# Tuning a minibinder against a sulfurtransferase

The target was a sulfurtransferase from Gammaproteobacteria, possibly a single domain of it: MTADIAFDAYGFLTDPEAWNEEVAQAIAEKLGLGRLTEDHWNIIGYVREHYLKTGAIHPPEEICHRFHLDKRCIWQLFKGPLELWKVAGLPYPGAEAYTYMADMEPPA

The starting binder was a helical protein of 68 residues: SPEVEEAKKLVKELEEALDLFFEGKVEPQAVNDAFYKAMRYIKKNLEPDDLKEYAEKALEIRRRFLNQ

Here is the predicted structure of the unmutated complex.
């Protein structure tokens, strides 16, 4: 564990500026995702850039469509929106957003 | 119905949160929280036709937030 990397009780990185690709890969291994692919990195980068710029939480279906992937891509690649958020190194999103991410079902 | 009235209230609170955000008076998390609170209530409590109507209203407000 690096000296400047801290996670909160829910497993979210507390300082988004401490994130890098090595941290992301380490989180992904802990979550059972294995080695992150190009599709993973493209999505991670997009979600991080958008959230850090705007504060808005991007819906999974719009992400998948943007990258020309199956509508279920967040579950296929990350096991779910919560796991994506953690791998992207974004901070605790708030109680309502956390519950929504944790309970969201993949599209049919 | 009381469920529809509550959904209207939550969507109104979401719209107000977005307005305050554009005025620089609240943080983005206030908008996210209001959106997910509204959506959770709508999905859990409304009959299908009302669910579709109020979910679409909430989603349009979020699109304005996403596309700032």
């Amino acid at each position: 564990m690096t000296a400047d990397i801290a996670f909160d009780a829910y497993g979210f990185l507390t300082d988004p500026e401490a994130w890098n690709e090595e941290v992301a890969q380490a989180i992904a291994e802990k979550l059972g995702l294995g080695r992150l692919t190009e599709d993973h990195w493209n999505i991670i980068g997009y979600v991080r850039e958008h959230y850090l710029k705007t504060g808005a939480i991007h819906p999974p279906e719009e992400i998948c469509h943007r990258f020309h992937l199956d509508k279920r891509c967040i579950w296929q690649l990350f096991k779910g929106p919560l796991e994506l958020w953690k791998v992207a190194g974004l901070p605790y999103p708030g109680a309502e957003a956390y519950t929504y991410m944790a309970d969201m079902e993949p599209p049919a | 119905s009381p469920e529809v009235e509550e959904a209207k209230k939550l969507v109104k609170e979401l719209e107000e949160a977005l307005d305050l955000f554009f005025e620089g008076k609240v943080e983005p998390q206030a908008v996210n929280d209001a959106f997910y609170k509204a959506m959770r209530y709508i999905k859990k409590n409304l009959e299908p036709d009302d669910l579709k109507e109020y979910a679409e209203k909430a989603l349009e407000i979020r699109r304005r937030f996403l596309n700032q």

The site had two parts. One was a target loop running from Gly55 to Glu62, preceded by His50 and Thr54 on a helix. The other was a target helix carrying Glu96, Ala97, Thr99 and Tyr100, with Met104 just beyond it. The binder's second helix lay across both parts, and its third met the loop.

All structures and binding effects here are computational predictions, not experimental measurements. Each design added mutations to the working design, meaning the best binder so far, and was compared with it.

## Helices 2 and 3 across the site

The first design combined Gln29Ala and Tyr36Phe, and was flagged as probably much tighter than the starting binder. Gln29, on helix 2, had only grazed the target's Pro93 and Gly94, and alanine made no lasting contact. At position 36, phenylalanine sat where tyrosine had, against the target's Ile57, Glu96, Ala97 and Tyr100. Nearby, the binder's Phe35 gained contact with target Pro59, and its Lys43 formed a salt bridge with target Glu61, although its Gln68 let go of target Thr54.

Burying a hydroxyl without a hydrogen-bond partner is costly, so removing it may have helped, but the two mutations were not tested separately. Both were carried forward.

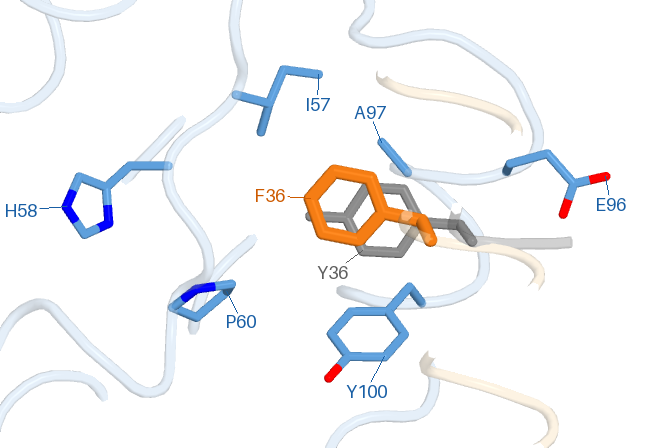
Tyr36Phe among target Ile57, Glu96, Ala97 and Tyr100, with the old side chain gray, the new one orange and the target's residues blue. Here and below, any dashes link polar atoms that lie close in one sampled model; some don't hold up in repeat predictions, and the text doesn't count them.

Arg62Phe and Phe65Leu, placed together in helix 3 of the working design, shifted predicted binding strongly in the favorable direction. Arg62 had hydrogen-bonded to the backbone of target Ile57 and touched Pro59, whereas phenylalanine rested against both residues without that bond. Leu65 took over the old ring's contact with target Ala56. The binder's Leu66 also gained a backbone hydrogen bond to target His50, and its Gln68 returned to target Thr54.

The gain could have come from removing a charge beside a largely nonpolar loop, from a better fit at position 65, or from both. The pair joined the working design.

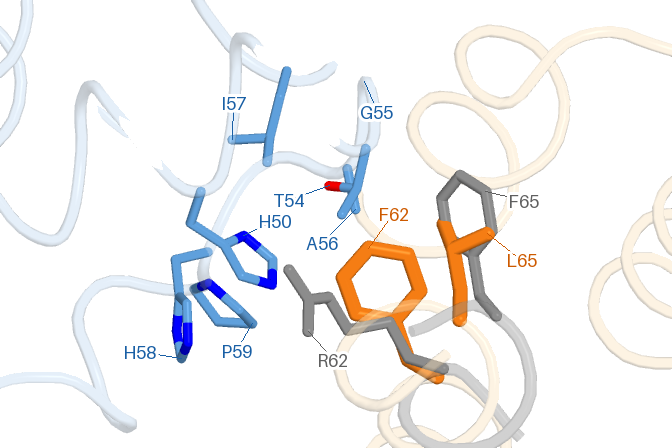
Arg62Phe and Phe65Leu beside target Ala56, Ile57 and Pro59.

The predicted call for Asn32Ser with Leu65Glu was a large reduction in binding. The binder's Asn32 had hydrogen-bonded to the backbone of target Gly55 and Ile57, while its Leu65 covered target Ala56. The variant could not be placed reliably on the target, so its contacts were unknown. Serine may have been too short to bridge the loop, and glutamate would have brought a charge to a nonpolar contact. Neither was kept.

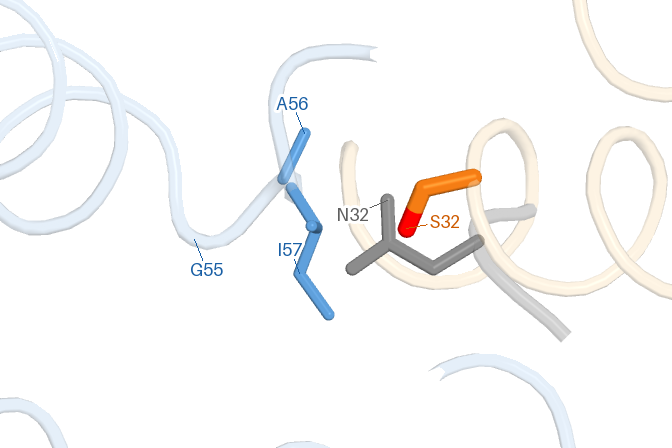
Asn32Ser next to target Gly55, Ala56 and Ile57.

With Lys43Glu and Arg63Asn, the modelled binder held the target about as firmly as before. Lys43 had formed a salt bridge with target Glu61, and Arg63 another with target Glu62. Both bridges vanished, and Asn63 found no regular partner. Glu43, however, still hydrogen-bonded to target Tyr100 and, along with the binder's Lys44, reached target Met104.

Salt bridges near water often contribute little, since water satisfies the separated charges well. That may have applied here, or the new contacts may have offset the loss. The working design stayed as it was.

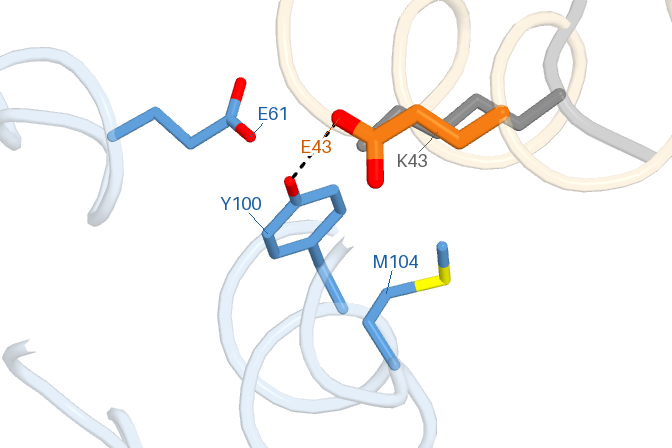
Lys43Glu with target Glu61, Tyr100 and Met104.

## The middle and start of helix 2

The binder with Pro28Leu and Phe36Glu was expected to bind far less avidly than the working design. Pro28 had sat against target Gly55, and Phe36 had filled the space between the target's loop and helix. No dependable model of the complex emerged. A carboxylate at position 36 would have faced nonpolar side chains and the like charge of target Glu96, a plausible cause, though Leu28 may have contributed. The pair was dropped.

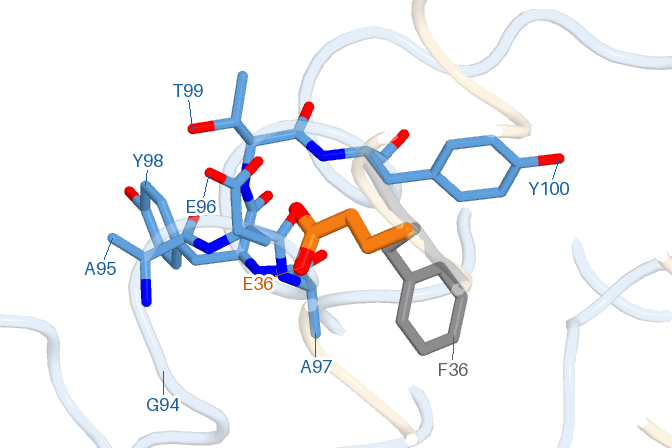
Phe36Glu, laid onto the earlier design's pose, near target Glu96, Ala97 and Tyr100.

Predicted affinity for the Asp33Leu variant went down sharply. Leucine touched target Glu96 just as aspartate had, but contacts loosened elsewhere: the binder's Lys43, Leu59 and Leu66 lost their packing against target Tyr100, Pro59 and His50, respectively. A branched, nonpolar side chain may have suited this polar spot poorly and disturbed how the binder sat, although the local contact alone did not explain so large a fall. Asp33 was retained.

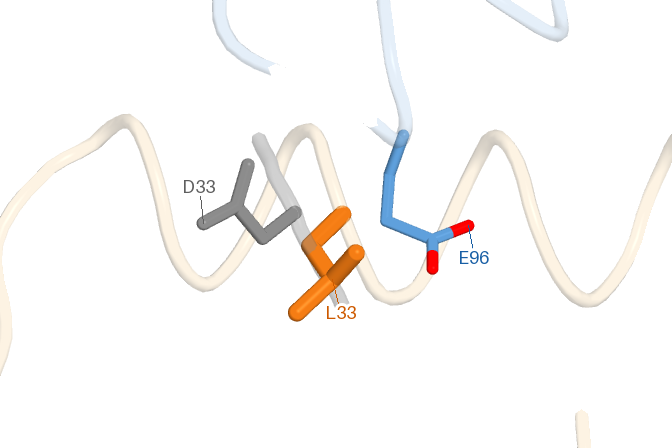
Asp33Leu beside target Glu96.

Phe35Leu with Lys37Asn was flagged as probably much looser than the working design. The binder's Phe35 had leaned on target Pro59, and its Lys37 on target Glu96. The variant's position on the target was too uncertain to read new contacts from. Aromatic rings stack well against proline, and both replacements shortened a contacting side chain, but the loss could not be assigned to either one. Both were discarded.

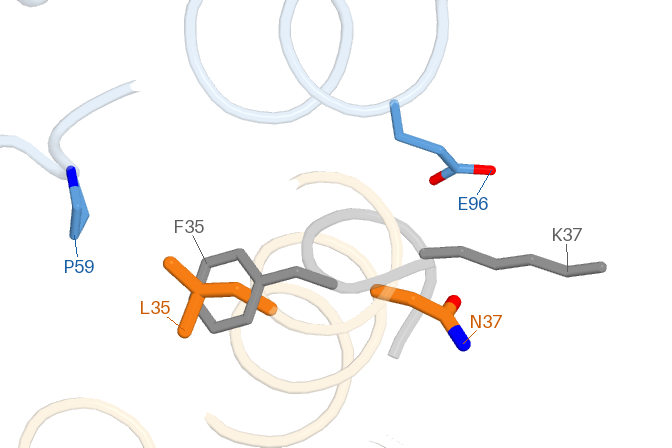
Phe35Leu and Lys37Asn with target Pro59 and Glu96.

## Helix 1

Glu15Leu, when placed in the working design, shifted predicted binding favorably, by a clear margin. Neither side chain made sustained contact with the target, and the only change noted at the interface was the loss of the backbone hydrogen bond from binder Leu66 to target His50. The contacts therefore did not explain the gain. Leucine might have steadied the binder's fold, or removing a negative charge might have eased the approach to an acidic target. Leu15 was carried forward.

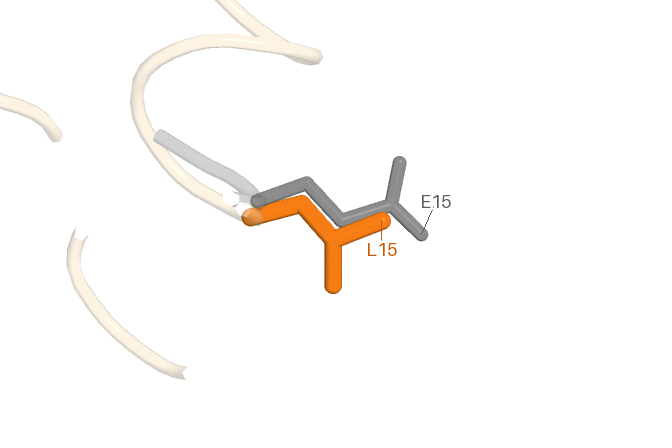
Glu15Leu, with no target residue close enough to be drawn.

## Helix 3 at the loop, and position 33

For Phe62Tyr, the predicted call was reduced binding. The binder's Phe62 had by then settled against target Ala56, Ile57 and Pro59. Tyrosine kept the Pro59 contact and made a new hydrogen bond to the Ile57 backbone. At the same time, the binder's Asn32 lost its own bond to that backbone and its contact with Ala56. The added hydroxyl appeared to compete with Asn32, showing how a new hydrogen bond can come at the expense of an existing one. Phe62 stayed.

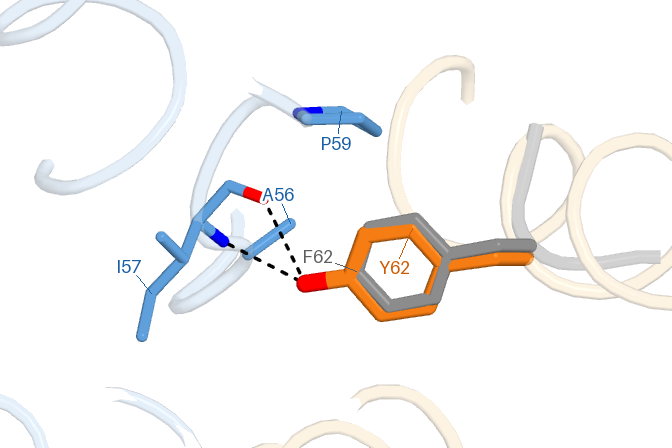
Phe62Tyr against target Ala56, Ile57 and Pro59.

With Asp33Glu and Phe62Leu, the binder was predicted to hold the target about as firmly as the working design did. The longer Glu33 reached target Gly94 and hydrogen-bonded to the backbone of Ala95, Glu96 and Ala97. Exposed amide groups at the start of a helix are natural partners for a carboxylate. Leu62, meanwhile, touched only target Pro59. A gain and a loss may have cancelled, or both changes may have mattered little. Neither was adopted.

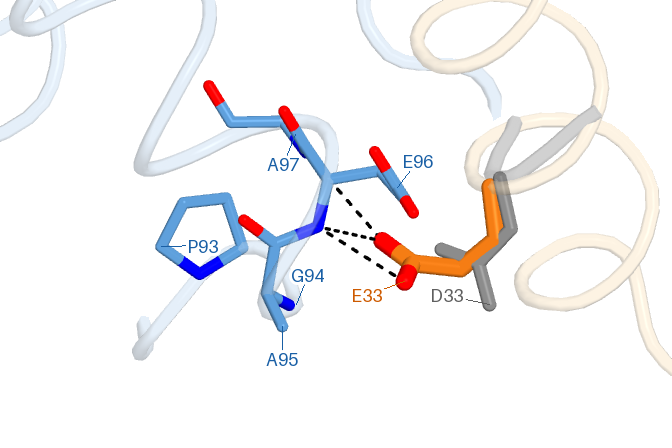
Asp33Glu near target Gly94, Ala95, Glu96 and Ala97.

The design carrying Lys52Glu and Phe62Tyr was expected to bind less avidly than the working design. Position 52, on helix 3, stayed clear of the target with either charge. Tyr62 again bonded to the backbone of target Ile57, and the binder's Asn32 again lost its hold on that residue's backbone and on Ala56. Binder Leu66 regained its bond to target His50, but the repeated pattern pointed to tyrosine as the likely cause of the decline. The pair was set aside.

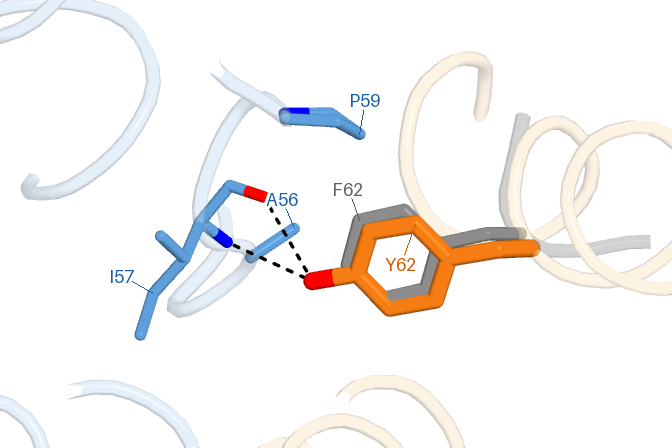
Phe62Tyr in the design that also carried Lys52Glu, with target Ala56, Ile57 and Pro59.

## The target's helix and the binder's tail

Predicted affinity for the Met39Ile and Gln68Ser variant stayed about the same. Isoleucine preserved methionine's nonpolar contact with the ring of target Tyr100. At the binder's C-terminus, serine only brushed target Thr54, which glutamine had rested against. Chain ends are often mobile, so that contact may have been worth little. The working design was unchanged.

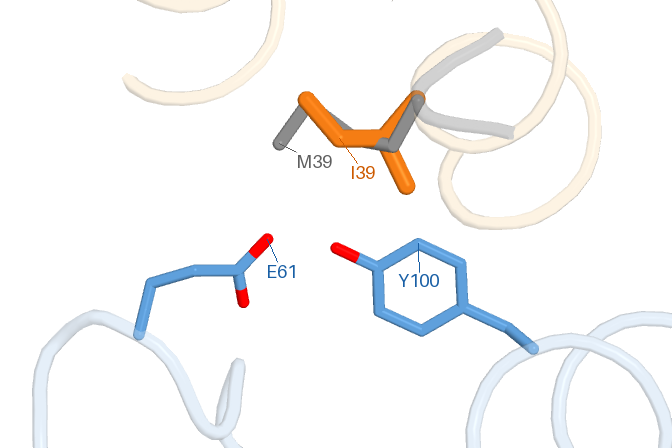
Met39Ile beside target Glu61 and Tyr100.

Lys37Asn with Arg40Gln was flagged as probably looser than the working design. Asn37 scarcely reached target Glu96, while Gln40 kept arginine's contact with target Thr99. The binder also lost the contacts of its Phe62 with target Ile57 and its Gln68 with target Thr54, though its Leu66 bonded to target His50. Removing two positive charges near an acidic surface may have weakened the attraction, but their separate effects were unknown. Lys37 and Arg40 were retained.

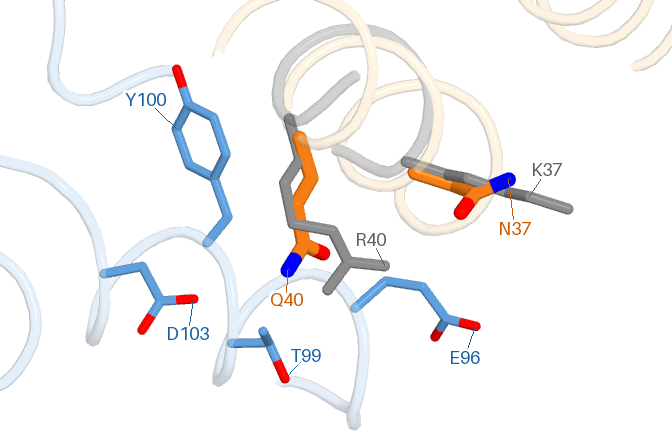
Lys37Asn and Arg40Gln facing target Glu96, Thr99, Tyr100 and Asp103.

## Between the target's loop and helix

Asn32His, introduced alone into the working design, shifted predicted binding very unfavorably. Asparagine had fitted against target Ala56 and Ile57 while bonding to the loop's backbone; with histidine, no trustworthy binding arrangement was found. An imidazole ring can form hydrogen bonds too, but it is bulkier and points them differently. Together with the earlier serine design, this suggested that the position needed both the size and the geometry of asparagine's amide. Asn32 stayed.

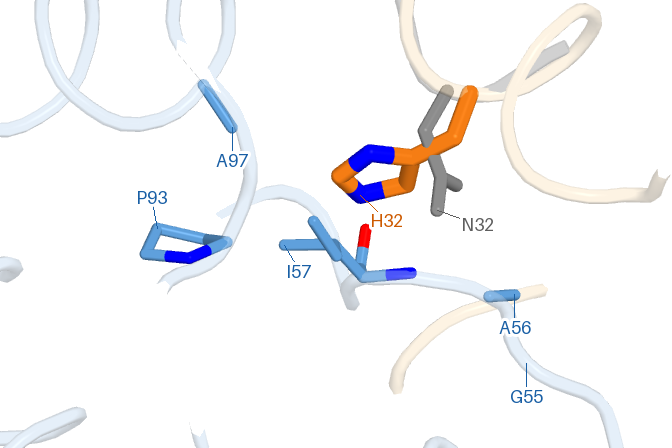
Asn32His, laid onto the earlier design's pose, beside target Gly55, Ala56 and Ile57.

The predicted call for Phe36Leu with Lys43Arg was greatly reduced binding. Leu36 still touched target Ala97 and Tyr100 but no longer reached Ile57 or Glu96. Arg43 kept the salt bridge to target Glu61 and lost lysine's hydrogen bond and packing with Tyr100. The binder's Met39 also came away from that tyrosine. Leucine was probably too small to span the loop and helix, though the loss of contact with Tyr100 could have mattered as well. Neither mutation was kept.

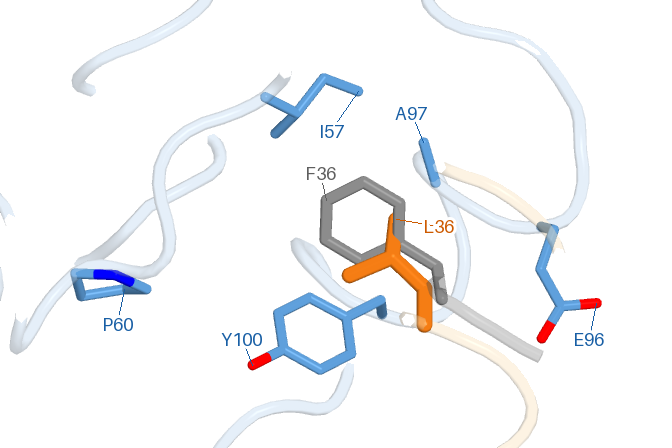
Phe36Leu among target Ile57, Glu96, Ala97 and Tyr100.

With Phe62Glu, the modelled binder held the target about as firmly as before. Glutamate kept only the contact with target Pro59, giving up Ala56 and Ile57. This argued against the ring's packing being essential, and against crediting it for the gain from Arg62Phe and Phe65Leu. Arginine and tyrosine had both bonded to the Ile57 backbone, whereas phenylalanine, leucine and glutamate had not, so leaving that backbone to the binder's Asn32 may have mattered more. The working design kept Phe62.

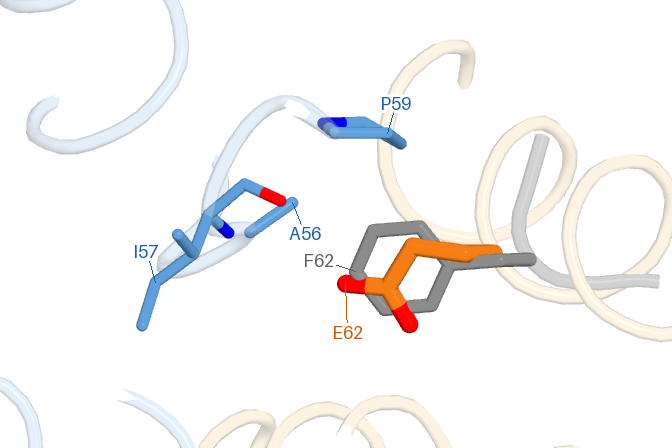
Phe62Glu next to target Ala56, Ile57 and Pro59.

## What the target wants from a binder

The best design overall carried Glu15Leu, Gln29Ala, Tyr36Phe, Arg62Phe and Phe65Leu. It was predicted to bind far more tightly than the starting binder, through a confidently modelled interface.

Its sequence was: SPEVEEAKKLVKELLEALDLFFEGKVEPAAVNDAFFKAMRYIKKNLEPDDLKEYAEKALEIFRRLLNQ

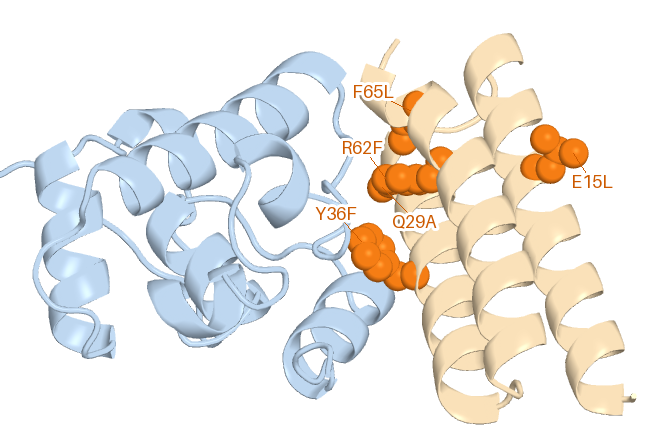
The final complex, with the target pale blue, the binder pale orange and the side chains that differ from the start as orange spheres.

The predictions favored an interface centered on helix 2, with asparagine at binder position 32 bonding to the backbone of target Gly55 and Ile57, and phenylalanine at 36 spanning the target's loop and helix. Around these, they favored an acidic side chain at 33, Phe35 against target Pro59, and the long, positive Lys37 and Arg40 along the target's helix. Nonpolar residues served at 39 and 65, facing target Tyr100 and Ala56, and leucine helped at 15 without touching the target. Much of this evidence came from paired mutations.

Binder position 62 accepted varied side chains, and the salt bridges from 43 and 63 and the tail contact at 68 appeared dispensable. The predictions argued against replacing Asn32, putting leucine at 33, shrinking or charging position 36, and giving position 62 a hydrogen-bond donor that competes for the target's loop.